Substitutions in a minibinder against ketoisovalerate oxidoreductase

The starting design is a 66-residue minibinder set against ketoisovalerate oxidoreductase from the Parcubacteria group, possibly a single domain of it. All structures and outcomes here come from computation, and none has been measured.

Target: MIKRLEKKLNICIAGEGGQGVQTIAKVIVNTAFQQNLEATYVPNYGVEQRGGVSIAFVRLADQHISYPKFETADVAILLSDRSYERIKQHIGQQTKVIYNKDFITRRLPFKFKGYRFDQLANDLGEHRVFNMLILGKLVKMINIFELEDIINTTHQKFASKYEKNQKLKEFNAQAIEMGYQLK

Starting design: MRRRTKYIFRFRNDNDDKSAIAVVYVDDGGRITEMRVIFRKGSPRNFDFDLDAIEDYVREALRRLR

A model of the two together, with the target as the first chain:
């Protein structure tokens, strides 16, 4: 089920509060743990996080991870101008970077790929699932999980909300699938 | 330098075959200033807790100390 992971995989997700940064990170880490990978999770805390910046650092590996922090990310997701300033030192030449065009207004390096995640969620008929589109794209980029396992972990996390809104379950799954297929 | 209290929470599933460690720093006002969660894989694969459960436990445990 898990594709082989020869190196530690370093993931940085950065945005604002309310954009689902921690939700994306938690689904990835919970799925990794369920699939018997080593994983670490470091969310942002402290005074400099005032004003709504939300950041998560995730490491995944087949082998022991003795230190949960990293200098350079393999994958970075940028959801706001302000959060980019906080994590840009973690972006190196090999870092694959995607960003949300709907919220980023600054100029970014040409090699970063932008997507209109909010517009795509609106096109699906449920704006609340824009973070699930991002999750799906991230899953494709890291290429170590089966998509169905990510959808199942998401269902577990949202089980109580789904009891009251079955359409949300379908929207979340559709958004994850769409994000996974984005070029 | 500001004083911070370090707490270490250790989690194991019912079969004691998977674990997690949460390292948490708390300032004098009782606020969490840093948290790191490290999951350790085991055998067999059994999963009785996740990040939300760990966070809920840590916050409740810290609340009872204050």
């Amino acid at each position: 089920m898990i594709k082989r992971l020869e190196k530690k995989l370093n993931i940085c997700i950065a945005g604002e509060g309310g954009q689902g940064v921690q939700t994306i990170a938690k689904v990835i880490v919970n799925t990794a743990f369920q699939q018997n990978l080593e994983a670490t999770y470091v969310p942002n805390y402290g005074v400099e996080q005032r004003g709504g910046v939300s950041i998560a650092f995730v490491r995944l590996a087949d082998q022991h991870i003795s230190y949960p922090k990293f200098e350079t990310a393999d994958v970075a997701i940028l959801l706001s101008d302000r959060s980019y300033e906080r994590i840009k030192q973690h972006i190196g030449q090999q870092t694959k970077v995607i960003y949300n065009k709907d919220f980023i207004t600054r100029r970014l390096p040409f090699k970063f790929k932008g997507y209109r995640f909010d517009q795509l969620a609106n096109d699906l008929g449920e704006h609340r699932v824009f973070n699930m589109l991002i999750l799906g794209k991230l899953v494709k980029m890291i290429n170590i999980f089966e998509l169905e396992d990510i959808i199942n972990t998401t269902h577990q996390k949202f089980a109580s909300k789904y009891e009251k809104n079955q359409k949300l379950k379908e929207f979340n799954a559709q958004a994850i699938e769409m994000g996974y297929q984005l070029k | 330098m500001r004083r911070r209290t370090k707490y270490i929470f250790r989690f194991r599933n019912d079969n004691d075959d998977k674990s997690a460690i949460a390292v948490v720093y708390v300032d004098d006002g009782g606020r969490i200033t840093e948290m790191r969660v490290i999951f350790r894989k085991g055998s067999p694969r059994n999963f009785d807790f996740d990040l939300d459960a760990i966070e809920d436990y840590v916050r409740e445990a810290l609340r009872r100390l204050r």

The binder's third strand pairs with a target strand, Val37 and Phe39 forming backbone hydrogen bonds to the target's Tyr41 and Ala39. The following binder loop runs past the target's Asn36 and Phe33, and the binder's helix meets the target's Lys26, Val29 and Asn30. Each mutant is made from, and compared with, the best design so far, called the incumbent.

1. Problem: What does D52Y, in the binder's helix, do? Solution: Predicted affinity is much lower. Asp52 forms salt bridges with the target's Lys26 and Lys157, whereas tyrosine only lies against them. A neutral ring is probably a poor replacement for a negative charge between two lysines.

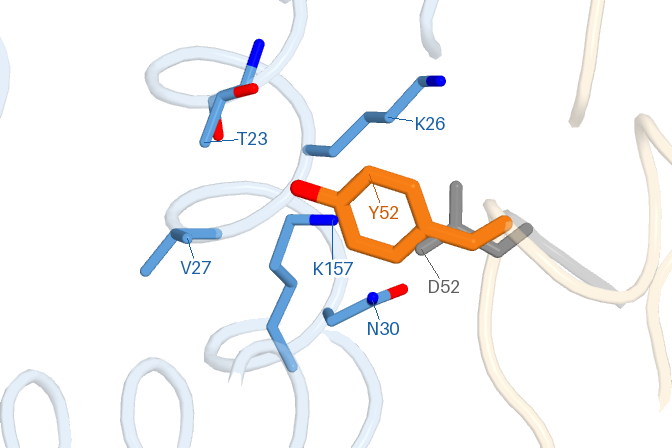
D52Y beside the target's Lys26 and Lys157, with the old side chain gray, the new one orange and target residues blue. In every panel, a dashed line is a polar contact in that particular model; a bond that most other predictions lack is treated as absent in the text.

2. Problem: How does the loop substitution D50E fare? Solution: It is predicted to be very harmful. Aspartate and glutamate carry the same charge and both merely graze the target's Asn30, so the contacts leave the loss unexplained.

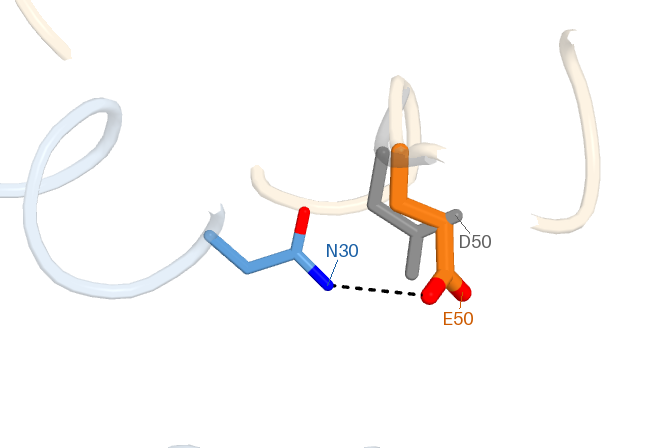
D50E and the target's Asn30.

3. Problem: What follows from R31K, in another binder loop? Solution: The substitution is predicted to be harmless, with no real gain, and is not kept. Arg31 has no lasting contact with the target, and lysine just brushes the target's Gln49. Exchanging positive side chains at the rim seems to matter little.

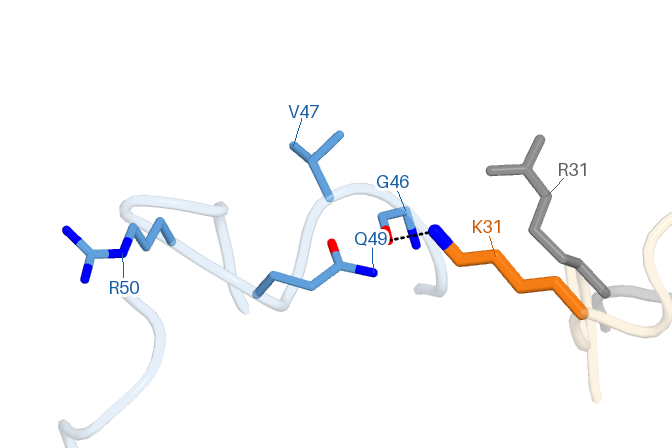
R31K near the target's Gly46, Val47, Gln49 and Arg50.

4. Problem: What happens with K41P and R45S, both in the loop after the third strand? Solution: Predicted affinity decreases. Lys41 rests on the target's Asn36, Leu37 and Glu38, and hydrogen-bonds to the target's Asp62 backbone and, through its own backbone, to Glu38. Proline keeps the packing but neither bond, as suits a short ring without a backbone NH. Ser45 drops the arginine's faint contacts with the target's Gln34, Gln35 and Asn36. Proline is the likelier cause, though the two are not separated.

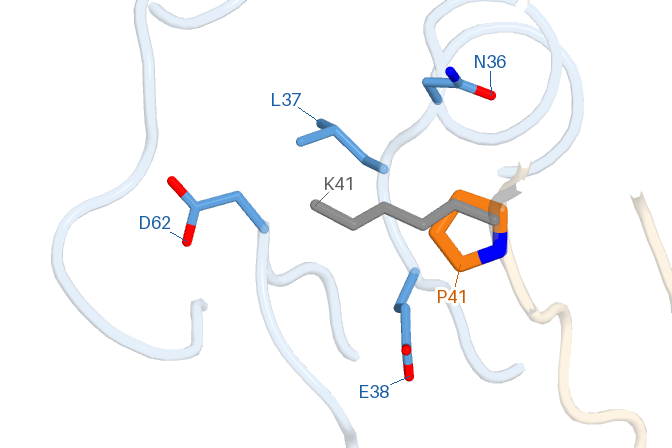
K41P with the target's Asn36, Leu37, Glu38 and Asp62.

5. Problem: What is the effect of V37K, in the third strand? Solution: Predicted affinity decreases sharply, and the mutant cannot be placed on the target with confidence. Val37 both pairs with the backbone of the target's Tyr41 and packs against that residue. Compact, branched valine favors strands, and a long charged chain may disturb both roles.

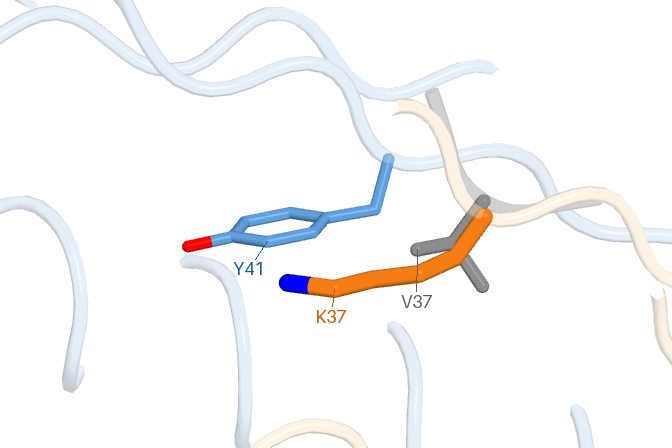
V37K, overlaid on the earlier design's pose, beside the target's Tyr41.

6. Problem: How do L51Y and E55P act together in the helix? Solution: The pair is predicted to be very harmful, leaving no reliable binding arrangement. Leu51 nestles among the target's Lys26, Val29 and Tyr41, while Glu55 forms a salt bridge with that lysine. Tyrosine may be too bulky, and proline removes the charge and tends to break helices. Either could be responsible.

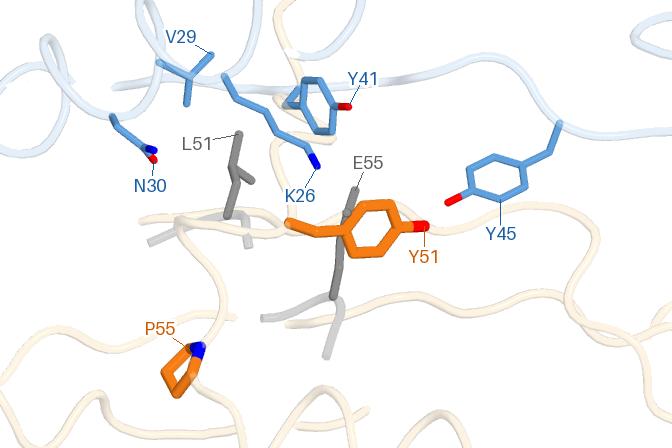
L51Y and E55P, overlaid on the earlier design's pose, with the target's Lys26, Val29, Asn30, Tyr41 and Tyr45.

7. Problem: What comes of F39W in the third strand with E55I in the helix? Solution: Predicted affinity is far lower, and the mutant's position is uncertain. Phe39 fits against the target's Val29, Phe33 and Ala39, where tryptophan might be crowded. Isoleucine cannot replace Glu55's salt bridge to the target's Lys26. Their separate shares are unknown.

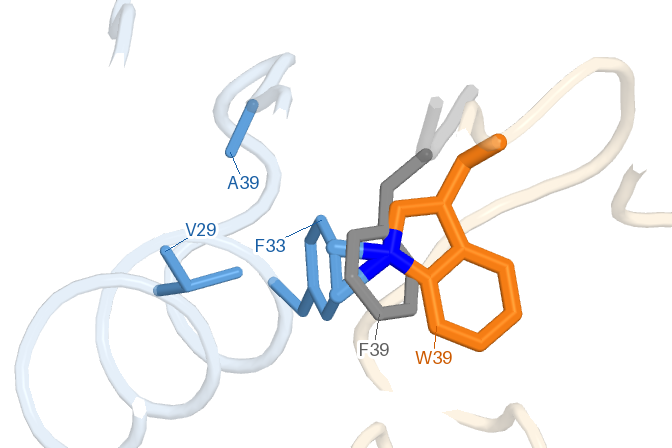
F39W with the target's Val29, Phe33 and Ala39.

8. Problem: What about F47M in the loop with D52K in the helix? Solution: Predicted affinity decreases greatly, and no trustworthy complex emerges. Phe47 lies on the target's Phe33, a contact another nonpolar side chain could plausibly make. Lys52, however, brings positive charge to where aspartate pairs with the target's Lys26 and Lys157. Repulsion would fit mutant 1, although this pair does not isolate it.

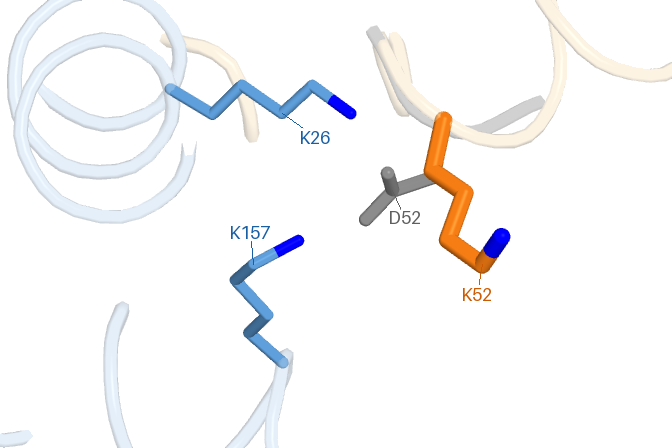
D52K, overlaid on the earlier design's pose, near the target's Lys26 and Lys157.

9. Problem: How does the binder respond to R31T with F39K? Solution: The combination is predicted to be harmful. Thr31 gains packing on the target's Gln49. Lys39 still touches the target's Phe33 but loses phenylalanine's contacts with the target's Val29 and Ala39, including the backbone pairing. The binder's Lys18 also leaves the target's Phe33, and its Arg40 loses a salt bridge to the target's Glu38. Charge on a nonpolar patch is the probable, though unproven, cause.

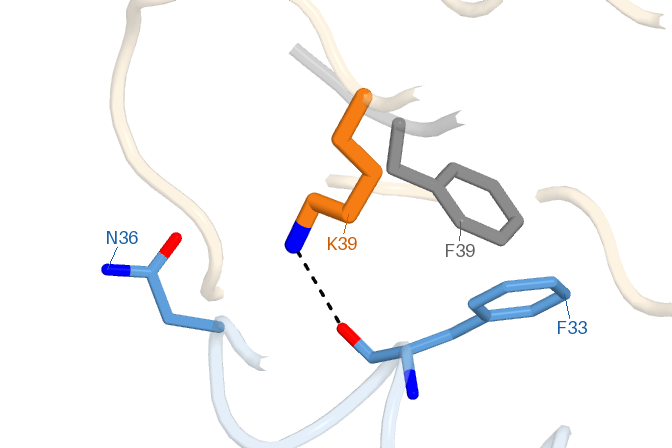
F39K, with the old binder overlaid on the new pose, near the target's Phe33 and Asn36.

10. Problem: What does L51M do in the helix? Solution: Predicted affinity is lower. Methionine keeps leucine's packing on the target's Lys26 and Tyr41 and its backbone bond to the target's Asn30, but misses the target's Val29. The target's Tyr45 gains a hydrogen bond from the binder's Glu55 while losing packing from the binder's Ile32 and Met35. Leucine's branched shape appears to seat the helix better.

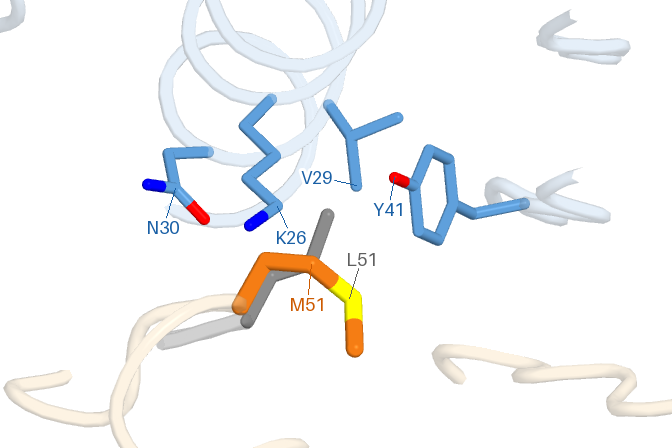
L51M among the target's Lys26, Val29, Asn30 and Tyr41.

11. Problem: What results from M35W in the third strand with R45Q in the loop? Solution: Predicted affinity decreases. Met35 packs against the target's Tyr45, but tryptophan rests on the target's Pro43 instead, and the binder's Ile32 also loses Tyr45. Gln45 retains only a glancing contact with the target's Gln34. The large double ring may unsettle the local packing, but glutamine could contribute too.

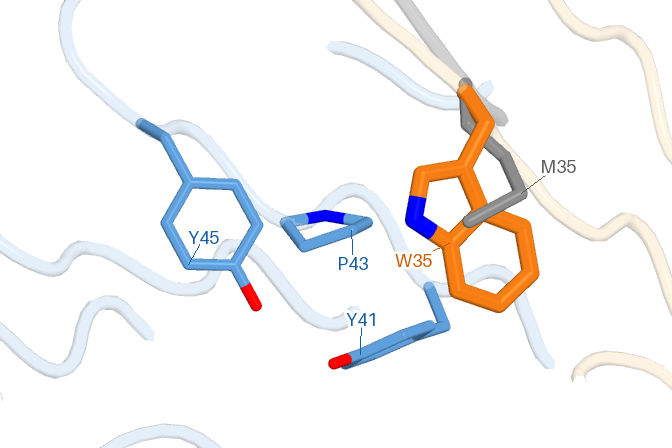
M35W with the target's Tyr41, Pro43 and Tyr45.

12. Problem: How does K41N fare in the loop? Solution: It is predicted to be strongly harmful. Asparagine keeps the backbone bond to the target's Glu38, bonds to the target's Leu37 backbone and packs on the target's Phe33 and Asn36, but no longer reaches the target's Asp62. The binder's Gly42 loses its bond to the target's Asn36, which the binder's Pro44 now touches. A short neutral side chain seems to rearrange the loop unfavorably.

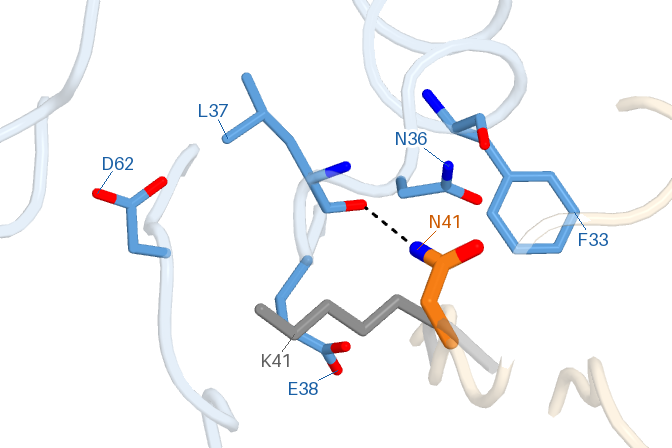
K41N with the target's Phe33, Asn36, Leu37, Glu38 and Asp62.

13. Problem: And K41M, at the same position? Solution: Predicted affinity is much lower, with no dependable placement on the target. Methionine approaches lysine's length but lacks the amine that can bond to the target's Asp62. Together with proline and asparagine, this suggests a need for both reach and a positive, hydrogen-bonding tip.

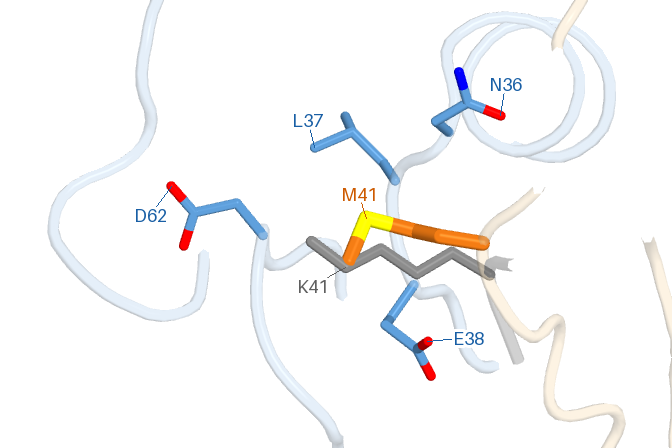
K41M with the target's Asn36, Leu37, Glu38 and Asp62.

14. Problem: What is the effect of M35Y, in the third strand? Solution: Predicted affinity increases, and this mutant becomes the incumbent. Tyrosine keeps methionine's contact with the target's Tyr45 and adds the target's Pro43, bridging residues that tryptophan only traded between. A single ring may suit this surface. Meanwhile, the binder's Arg36 no longer sits near the like charge of the target's Lys69, which may help, and its Arg40 loses a hydrogen bond to the target's His64.

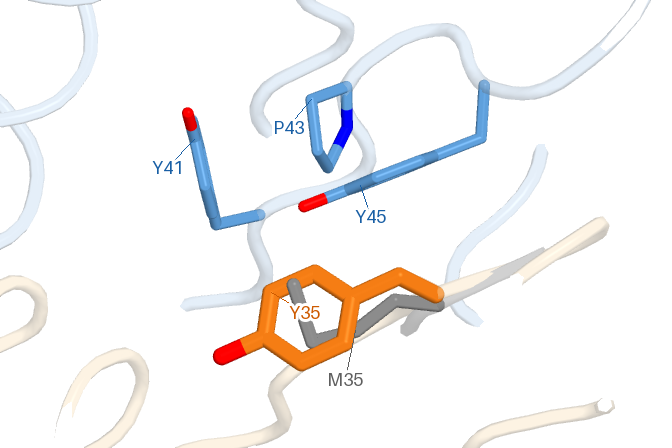
M35Y with the target's Tyr41, Pro43 and Tyr45.

15. Problem: What do S19K in the second strand and F47M in the loop do to the incumbent carrying Tyr35? Solution: The pair is predicted to be helpful and is kept. Lys19, like serine, only skims the target's Phe33, and Met47 packs on that ring as phenylalanine does. These contacts do not explain the gain, and neither substitution can be credited alone. Methionine's acceptance here does point toward D52K as the trouble in mutant 8.

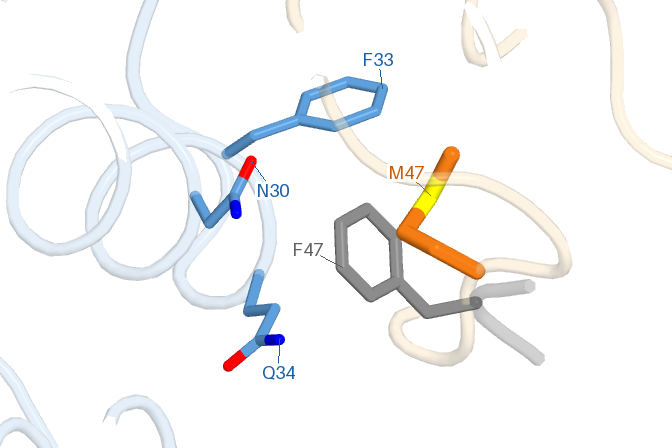
F47M near the target's Asn30, Phe33 and Gln34.

The best design overall is mutant 15, carrying S19K, M35Y and F47M. Its predicted affinity is much higher than the starting design's, and its interface is modelled with confidence.

Final design: MRRRTKYIFRFRNDNDDKKAIAVVYVDDGGRITEYRVIFRKGSPRNMDFDLDAIEDYVREALRRLR

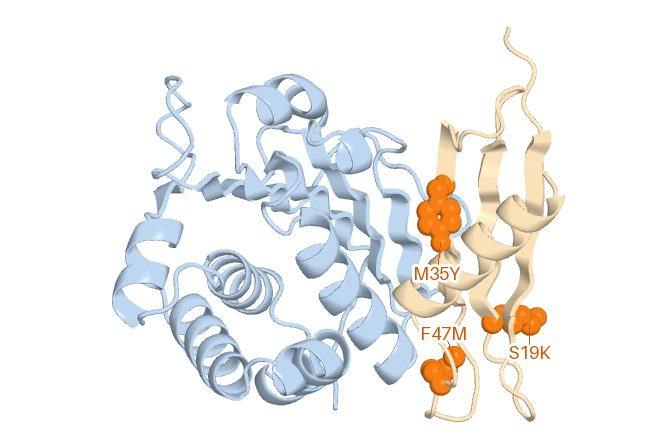
The final complex, with the target pale blue, the binder pale orange and side chains that differ from the start as orange spheres.

Against this target, the predictions favor a binder strand paired with the target's Ala39 and Tyr41, with compact valine at binder position 37 and phenylalanine at 39. They favor nonpolar cover for the target's Phe33 from binder positions 39, 47 and 49, and branched leucine at 51 against the target's Val29. Tyrosine suits binder position 35, where in the final model it rests on the target's Pro43 while the binder's Ile32 covers the target's Tyr45.

The favored charges are the binder's Asp52 facing the target's Lys26 and Lys157, probably Glu55 beside it, and Lys41, which in the final model forms a salt bridge with the target's Asp62. The predictions argue against removing those charges, putting lysine at binder positions 37 or 39, or lengthening the binder's Asp50 to glutamate. Larger rings at 39 and 51, tryptophan at 35 and proline in the helix also look unfavorable, though each appears only alongside another substitution.